Engineering a nanobody against a ketosteroid isomerase-like protein

The target is a ketosteroid isomerase-like protein from Actinomycetes.

Target sequence: MVTNRTDEFATALTALEGGGGLDTFLTVFADDVELHRPETQQELDGIDGARSFWRQYLGMFDEIRSDFSRVVDGPVGVLEWTSTGRLASGAPITYAGVSLLDFDDAGKVTRFATYFDTQAFGPTPAAS

Starting nanobody, numbered sequentially from its first residue: EVQLVESGGGLVQPGGSLRLSCAASGRTSSIFVMGWFRQAPGQEREFVALIRLKDGRADYSDSAKGRFTISRDNAKNTVYLQMNSLKPEDTGVYFCAALARGPESRLYWGQGTQVTVSS

Predicted starting complex, target first:
Amino acid sequence: MVTNRTDEFATALTALEGGGGLDTFLTVFADDVELHRPETQQELDGIDGARSFWRQYLGMFDEIRSDFSRVVDGPVGVLEWTSTGRLASGAPITYAGVSLLDFDDAGKVTRFATYFDTQAFGPTPAAS
Amino acid sequence: EVQLVESGGGLVQPGGSLRLSCAASGRTSSIFVMGWFRQAPGQEREFVALIRLKDGRADYSDSAKGRFTISRDNAKNTVYLQMNSLKPEDTGVYFCAALARGPESRLYWGQGTQVTVSS
Repeated sequence: MVTNRTDEFATALTALEGGGGLDTFLTVFADDVELHRPETQQELDGIDGARSFWRQYLGMFDEIRSDFSRVVDGPVGVLEWTSTGRLASGAPITYAGVSLLDFDDAGKVTRFATYFDTQAFGPTPAAS
Repeated sequence: EVQLVESGGGLVQPGGSLRLSCAASGRTSSIFVMGWFRQAPGQEREFVALIRLKDGRADYSDSAKGRFTISRDNAKNTVYLQMNSLKPEDTGVYFCAALARGPESRLYWGQGTQVTVSS
């Protein structure tokens, strides 16, 4: 594929984090998408599952911004990211992770799996 | 810091097998995910396999599924990639990667090991 579907996803997620509409963002996913958070053993499926997954994500934060340090396109897209913001409690947060994306022939995401540092969601870390 | 050293690359014939190793040193207790990427000449680096160190859950690219197995030895801070049924299209430099916790979380890379599949 000459289309960089992984960069397109990263752009869509950046728009969502910047206040874009959730329904618009959800158009990147296939109807039968599977979404996985292995670190918390969460698995959700379908567009209703995707809505829940991303509403939960947005609901964790007062604000969040992801910076993508590496975007690897290919049969499986890979996003390497660092996210900075504030938790809904008001506490600052910075954390990192890797997300894997499978795509169908139309370029829709059929599987999203995200691996991230769950320890970052504890008490506010010391400044570094 | 984290340092990653790959080994086990080489020349094999199609249908052959290789086992790659990646040994981590430095702040190894902070590593929670390790994996393998590869790069053929003139191509971009592509995902091969990834393993969560806590419980060994793994993800694979479609080209790796059924032929490659990623595994870990947490006592040695080492991950392995068992590559079976190798094809010429598997030729490339294989890079180890590790994602570490910390105030500034980072993805670390090794220098790579060459795998050549040729008759």

Everything here is computed: no binder was made or tested, and both the structures and the effects on binding are predictions.

The first mutant carries R52T/L107Y, one edit in CDR2 and one in CDR3. The starting design has no reliable modelled placement on the target, so the old contacts of Arg52 and Leu107 are unknown. The mutant is predicted to bind far better and becomes the working design. Thr52 now rests against target Tyr115, while Tyr107 lies along Glu80 and its side chain hydrogen-bonds to the backbone of Trp81 and Gly97. A polar aromatic residue probably suits this spot, though the two edits cannot be separated.

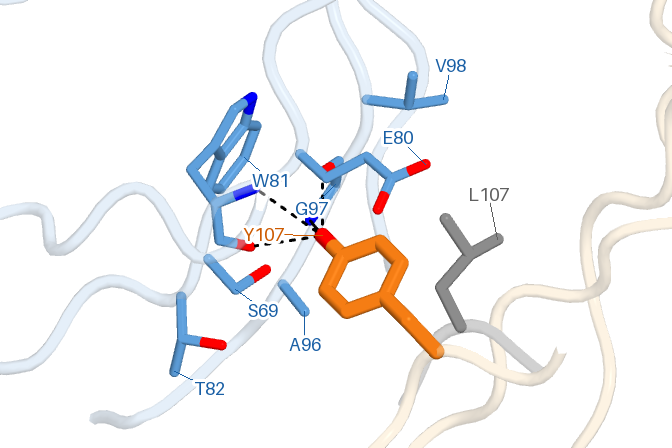
Close-up of L107Y near target residues Glu80, Trp81 and Gly97, with the old side chain in gray, the new one in orange and the target's residues in blue. These views use one predicted model apiece and draw its polar contacts as dashes; the text follows the consensus of the predictions, so the two can differ.

Next comes T52S/R101T. Thr52 touches Tyr115; Arg101, in CDR3, lies against target Asp117 and forms a salt bridge with it. The modelled interface deteriorates badly, and neither edit is kept. Ser52 still meets Tyr115, and Thr101 still reaches Asp117 through a hydrogen bond, but the salt bridge is gone. Neutral threonine cannot replace arginine's charge, which may be the main cost.

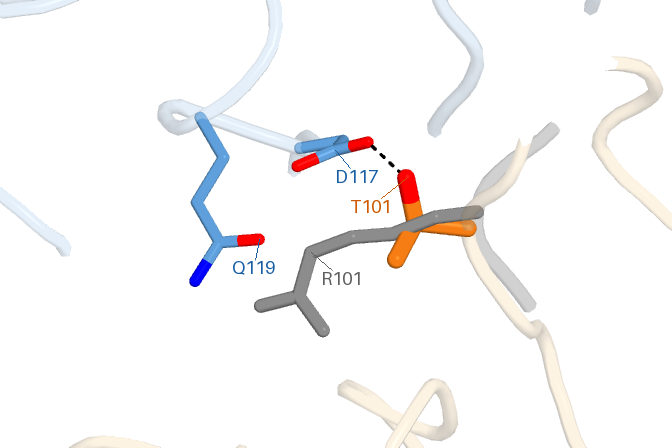
Close-up of R101T near target residues Asp117 and Gln119.

F32S/D59T changes CDR1 and CDR2 together. Phe32 lies against Phe116 and Asp117 of the target. Asp59 touches Leu100 and Tyr115, hydrogen-bonds to Tyr115 and pairs with the positive charge of Arg111. A large predicted loss follows, so the working design stands. The mutant has no dependable pose from which to read new contacts. Serine lacks the aromatic ring and threonine lacks the negative charge, and either lack could contribute.

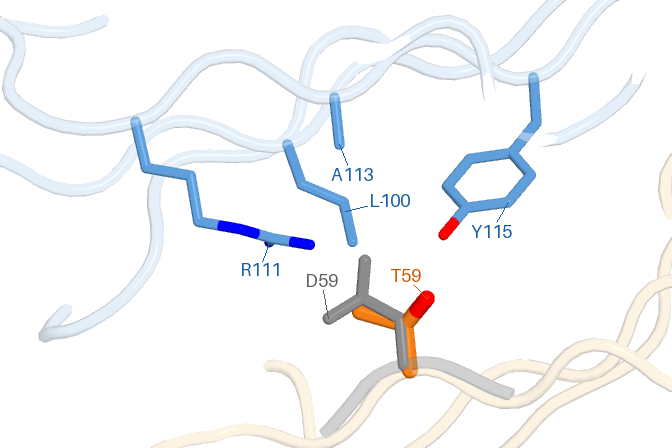
Close-up of D59T, laid onto the earlier design's pose, near target residues Leu100, Arg111 and Tyr115.

In P103Y/Y107L, both edits fall in CDR3. Pro103 only grazes target Thr94, whereas Tyr107 has the contacts with Glu80, Trp81 and Gly97 described above. This mutant is predicted to bind worse, though not drastically so, and is set aside. Tyr103 finds no lasting contact. Leu107 stays against Glu80 and gains a hydrogen bond to it through its own backbone, but a leucine side chain cannot form tyrosine's hydrogen bonds, a likely part of the loss.

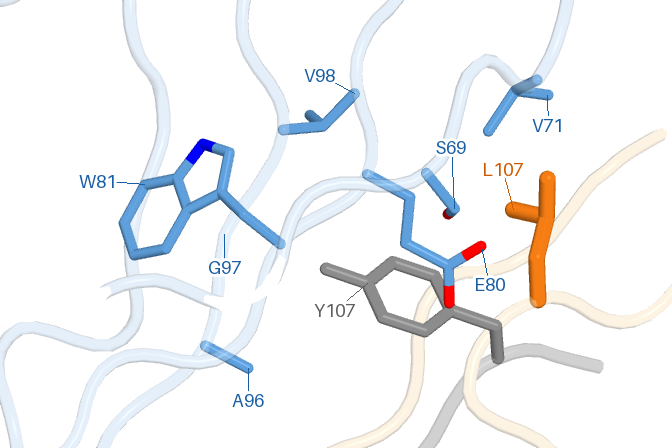
Close-up of Y107L near target residues Glu80, Trp81 and Gly97.

T52I/R57L replaces two polar CDR2 residues with greasy ones. Thr52 sits on Tyr115; Arg57 lies over Pro38 and Gln41 of the target, and its side chain hydrogen-bonds to the backbone of Pro38. Predicted binding falls sharply, and both original residues stay. No trustworthy pose remains to compare. Leucine cannot make arginine's hydrogen bond, which may matter, but the effect of isoleucine is not isolated.

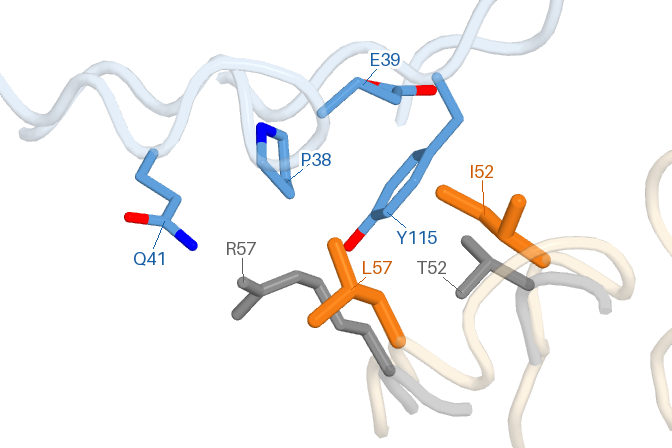
Close-up of R57L and T52I near target residues Pro38, Gln41 and Tyr115.

R101L is a single edit, removing the arginine that pairs with Asp117. The result is a severe predicted loss, and Arg101 is retained. The new side chain cannot be placed with confidence, but here the edit stands alone, so the loss belongs to it. The plausible reason is charge: leucine offers nothing to balance the acidic Asp117.

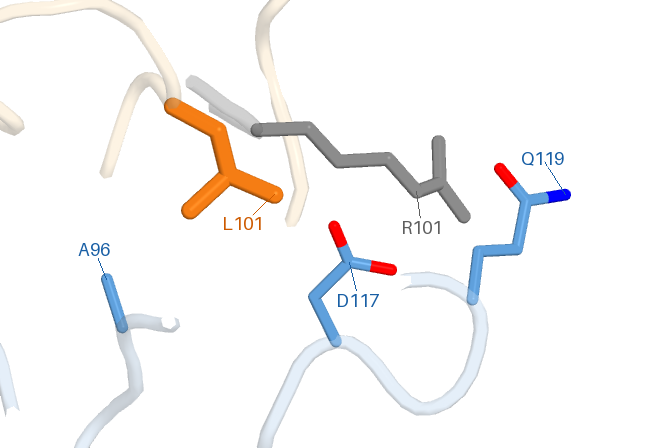
Close-up of R101L near target residues Ala96, Asp117 and Gln119.

Y107V, also alone, puts a small branched side chain where Tyr107 covers Glu80 and hydrogen-bonds to the backbone of Trp81 and Gly97. The modelled interface deteriorates greatly, leaving Tyr107 in place. The contacts of Val107 are not resolved. Valine is smaller than tyrosine and has no ring, so it probably fills this site poorly.

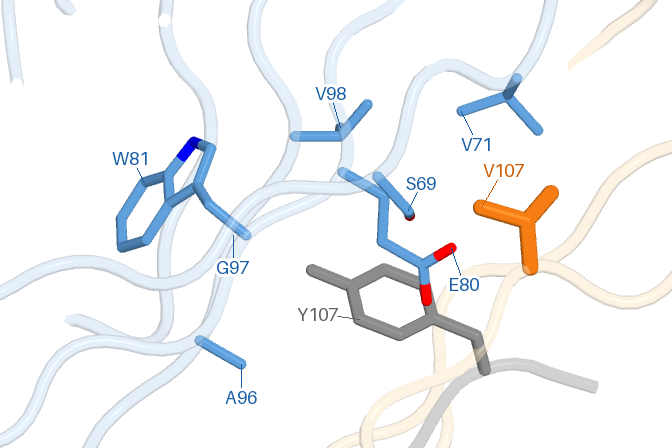
Close-up of Y107V near target residues Val71, Glu80 and Val98.

F32L/Y107R alters an aromatic residue in each of two loops: Phe32, against Phe116 and Asp117, and Tyr107, against Glu80. The mutant is predicted to bind far worse and is not carried forward. Neither replacement has a reliable position. Both edits remove an aromatic ring, a shared feature that may explain the drop, although arginine's charge could in principle have suited Glu80.

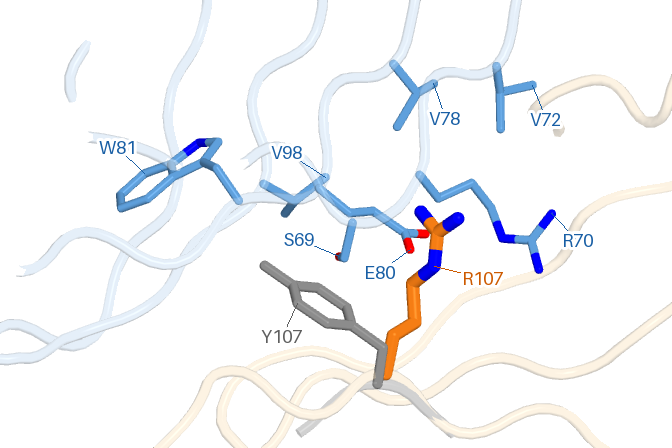
Close-up of Y107R, laid onto the earlier design's pose, near target residues Glu80, Trp81 and Val98.

F32R/R106H pairs a CDR1 edit with a CDR3 edit. Phe32 has its usual contacts with Phe116 and Asp117, while Arg106 has no lasting contact with the target. Again the predicted loss is large, and the working design is unchanged. The pose is too uncertain to show new contacts. Since Arg106 contributes little visible contact here, losing the ring at position 32 is the likelier cause, but the pair does not prove it.

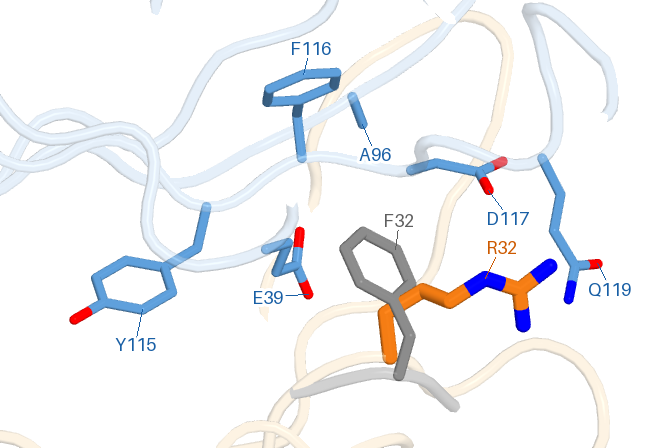
Close-up of F32R, laid onto the earlier design's pose, near target residues Tyr115, Phe116 and Asp117.

D59L/Y107F removes the acid that pairs with Arg111 and takes only the hydroxyl from Tyr107. Predicted binding drops steeply, so both residues are restored. No dependable contacts can be listed for the new side chains. Leucine cannot pair with Arg111, and phenylalanine cannot make tyrosine's side-chain hydrogen bonds; this mutant does not show which loss counts more.

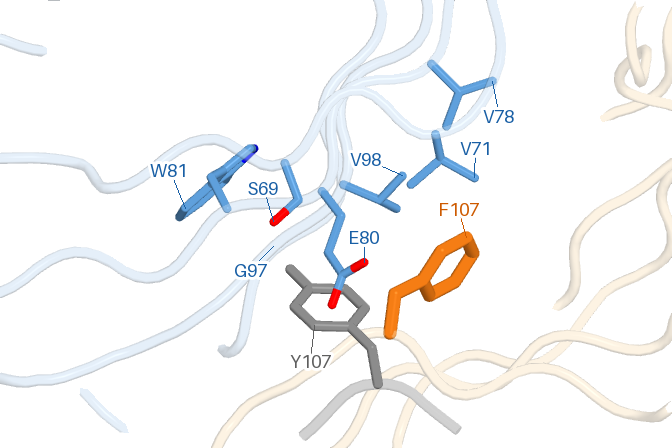
Close-up of Y107F near target residues Glu80, Trp81 and Gly97.

R57Y/D59E is a subtler pair in CDR2. Arg57 holds the backbone of Pro38 and touches Gln41; Asp59 pairs with Arg111 and also meets Leu100 and Tyr115. Even so, the model predicts much weaker binding, and the edits are dropped. Tyr57 touches Pro38 and Tyr115 and hydrogen-bonds to Arg111, while Glu59 keeps its salt bridge and its hydrogen bond to Tyr115. With so many contacts preserved or replaced, they do not explain the size of the loss.

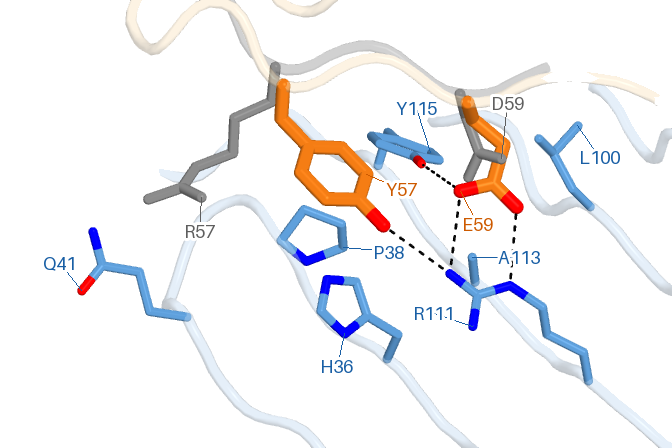
Close-up of D59E and R57Y near target residues Pro38, Arg111 and Tyr115.

L50H/R106A edits Leu50, a CDR2 residue nestled against Leu100 and Tyr115, and Arg106, still without steady contact. A heavy predicted loss results, and neither edit survives. The new contacts cannot be read reliably. Histidine is more polar than leucine and probably suits the greasy surface of Leu100 less well, though R106A may also play a part.

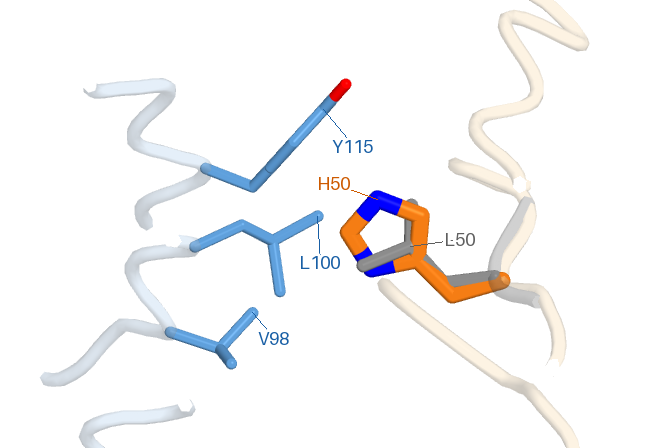
Close-up of L50H, laid onto the earlier design's pose, near target residues Val98, Leu100 and Tyr115.

E104N changes one CDR3 residue that has no steady contact with the target. The mutant is predicted to bind better, and Asn104 joins the working design. It makes no steady contact either. Elsewhere, Phe32 now also touches Gly97, while the binder's Asp62 comes near the target's Asp102, an unfavorable pairing of like charges. These contacts do not clearly account for the gain.

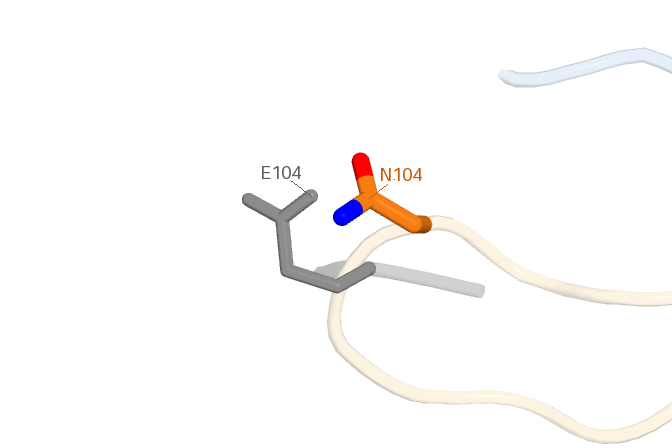
Close-up of E104N, with no target residue close enough to be drawn.

F32Y/Y107L is built on this updated design, in which Phe32 touches Ala96, Gly97, Phe116 and Asp117, and Tyr107 lies against Val71 and Glu80. It brings a pronounced predicted loss and is rejected. Tyr32 meets Glu39, Phe116 and Asp117 and hydrogen-bonds to the backbone of Asp117; Leu107 touches Glu80 and Val98. Framework residue Phe37 loses Val71 and Val72, so weaker nonpolar packing nearby may be one cause.

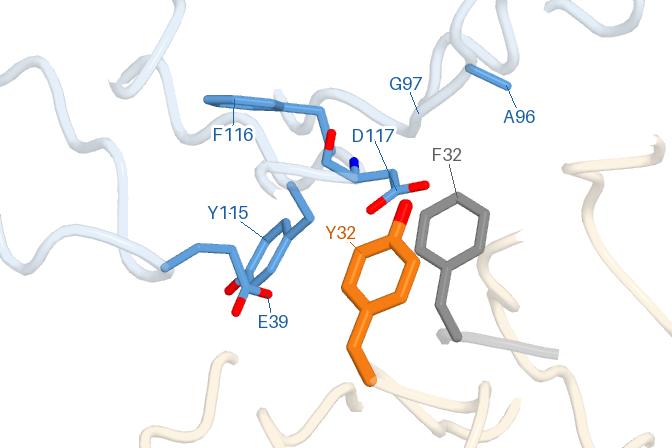
Close-up of F32Y near target residues Glu39, Ala96, Phe116 and Asp117.

F32Y/L50N combines an added hydroxyl in CDR1 with a polar residue in place of Leu50, which sits on Leu100 and Tyr115. The modelled interface is much poorer, and Phe32 and Leu50 remain. The new side chains have no dependable placement. Asparagine is a poor match for the nonpolar side chain of Leu100, a probable contributor, but the share of F32Y is unknown.

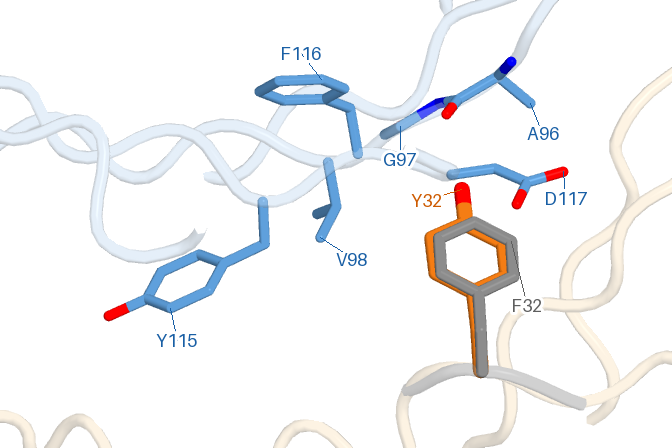
Close-up of F32Y, laid onto the earlier design's pose, near target residues Gly97, Phe116 and Asp117.

L50Y/Y107Q places a bulky aromatic at position 50 and removes one at 107, where Tyr107 lies against Val71 and Glu80. This too is predicted to bind far worse, and the working design is kept. Contacts after the change are unclear. Glutamine lacks a ring to cover Val71, while tyrosine may be too large for leucine's place; the two effects cannot be told apart.

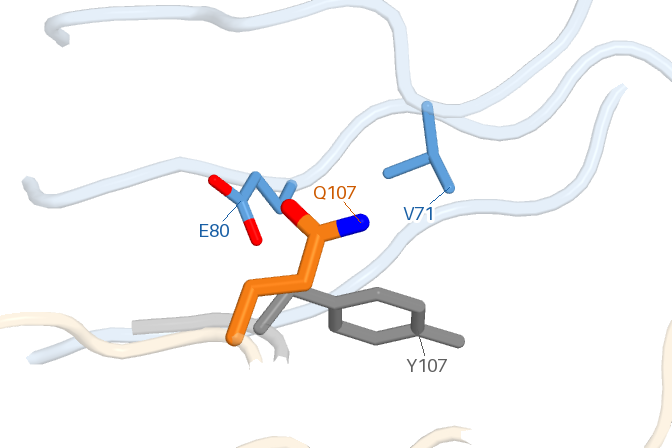
Close-up of Y107Q, laid onto the earlier design's pose, near target residues Val71 and Glu80.

K54S/Y107F shortens a CDR2 side chain that only brushes Thr118 and strips the hydroxyl from Tyr107. There is a predicted gain, and both edits enter the working design. Ser54 has no steady contact. Phe107 touches Val71, Glu80 and Val98, and its backbone hydrogen-bonds to Glu80; nearby, Arg106 now forms a salt bridge with Glu80. A nonpolar ring probably suits the two valines, but the contribution of K54S is not isolated.

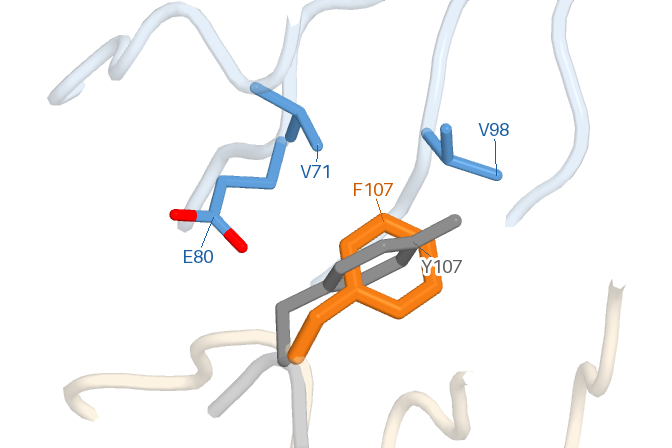
Close-up of Y107F near target residues Val71, Glu80 and Val98.

G102Q, a single CDR3 edit, replaces a glycine that makes only marginal contact with Thr82 and Ala96. Predicted binding worsens greatly, and Gly102 stays. Gln102 merely skims Thr82 and Thr94, while Phe32 loses Ala96, Val33 loses Val98 and Phe37 loses Val71. The bulkier side chain may disturb the packing around it.

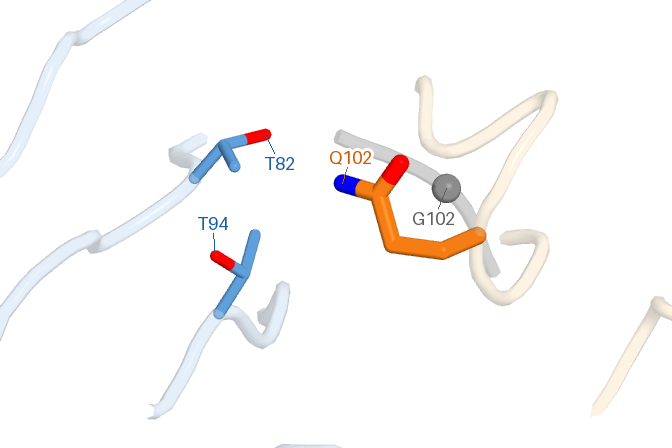
Close-up of G102Q near target residues Thr82 and Thr94.

The best design overall is therefore the one that carries K54S/Y107F. Relative to the start it holds R52T, K54S, E104N and L107F, and it is predicted to bind far better, with a confident modelled interface.

Final sequence: EVQLVESGGGLVQPGGSLRLSCAASGRTSSIFVMGWFRQAPGQEREFVALITLSDGRADYSDSAKGRFTISRDNAKNTVYLQMNSLKPEDTGVYFCAALARGPNSRFYWGQGTQVTVSS

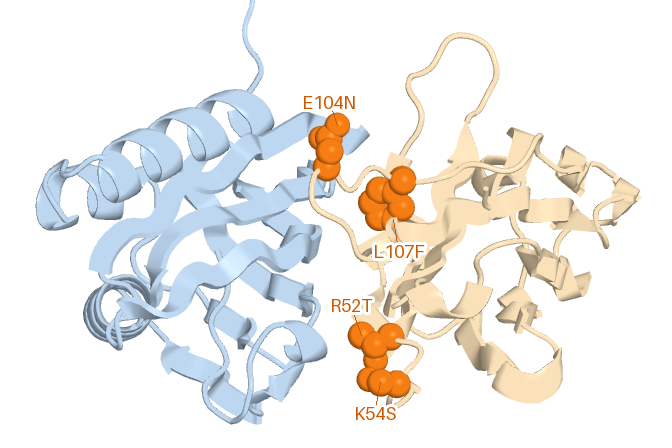
The whole final complex, with the target in pale blue, the binder in pale orange and the side chains that differ from the start as orange spheres.

Taken together, the predictions favor a binder that joins a nonpolar core to well-placed charges. Position 107 wants an aromatic ring over Val71, Glu80 and Val98: tyrosine and then phenylalanine appear in improved designs, whereas valine alone is strongly disfavored, and leucine, arginine and glutamine occur only in losing pairs. Phe32, against Ala96, Gly97, Phe116 and Asp117, and Leu50, against Leu100 and Tyr115, are best left alone, with some doubt because their replacements were always paired with other edits. Framework residues Phe37 and Phe47 extend the nonpolar contact across Val71, Val72, Val76, Val78 and Leu100.

The charges need matching partners. Arg101 answers Asp117, and its loss to leucine alone is costly. Arg106 faces Asp67 and Glu80 in the final model. Asp59 faces Arg111, and even glutamate fails there, though only alongside R57Y. Arg57 holds the backbone of Pro38; its two replacements also came in losing pairs. Thr52 provides a small contact with Tyr115.

The predictions advise against small or nonaromatic side chains at 107, a neutral residue at 101 and a bulky one in place of Gly102. Asp62 near the target's Asp102 remains an untested weak point. Finally, E104N shows that a residue without steady target contact can still matter to the prediction.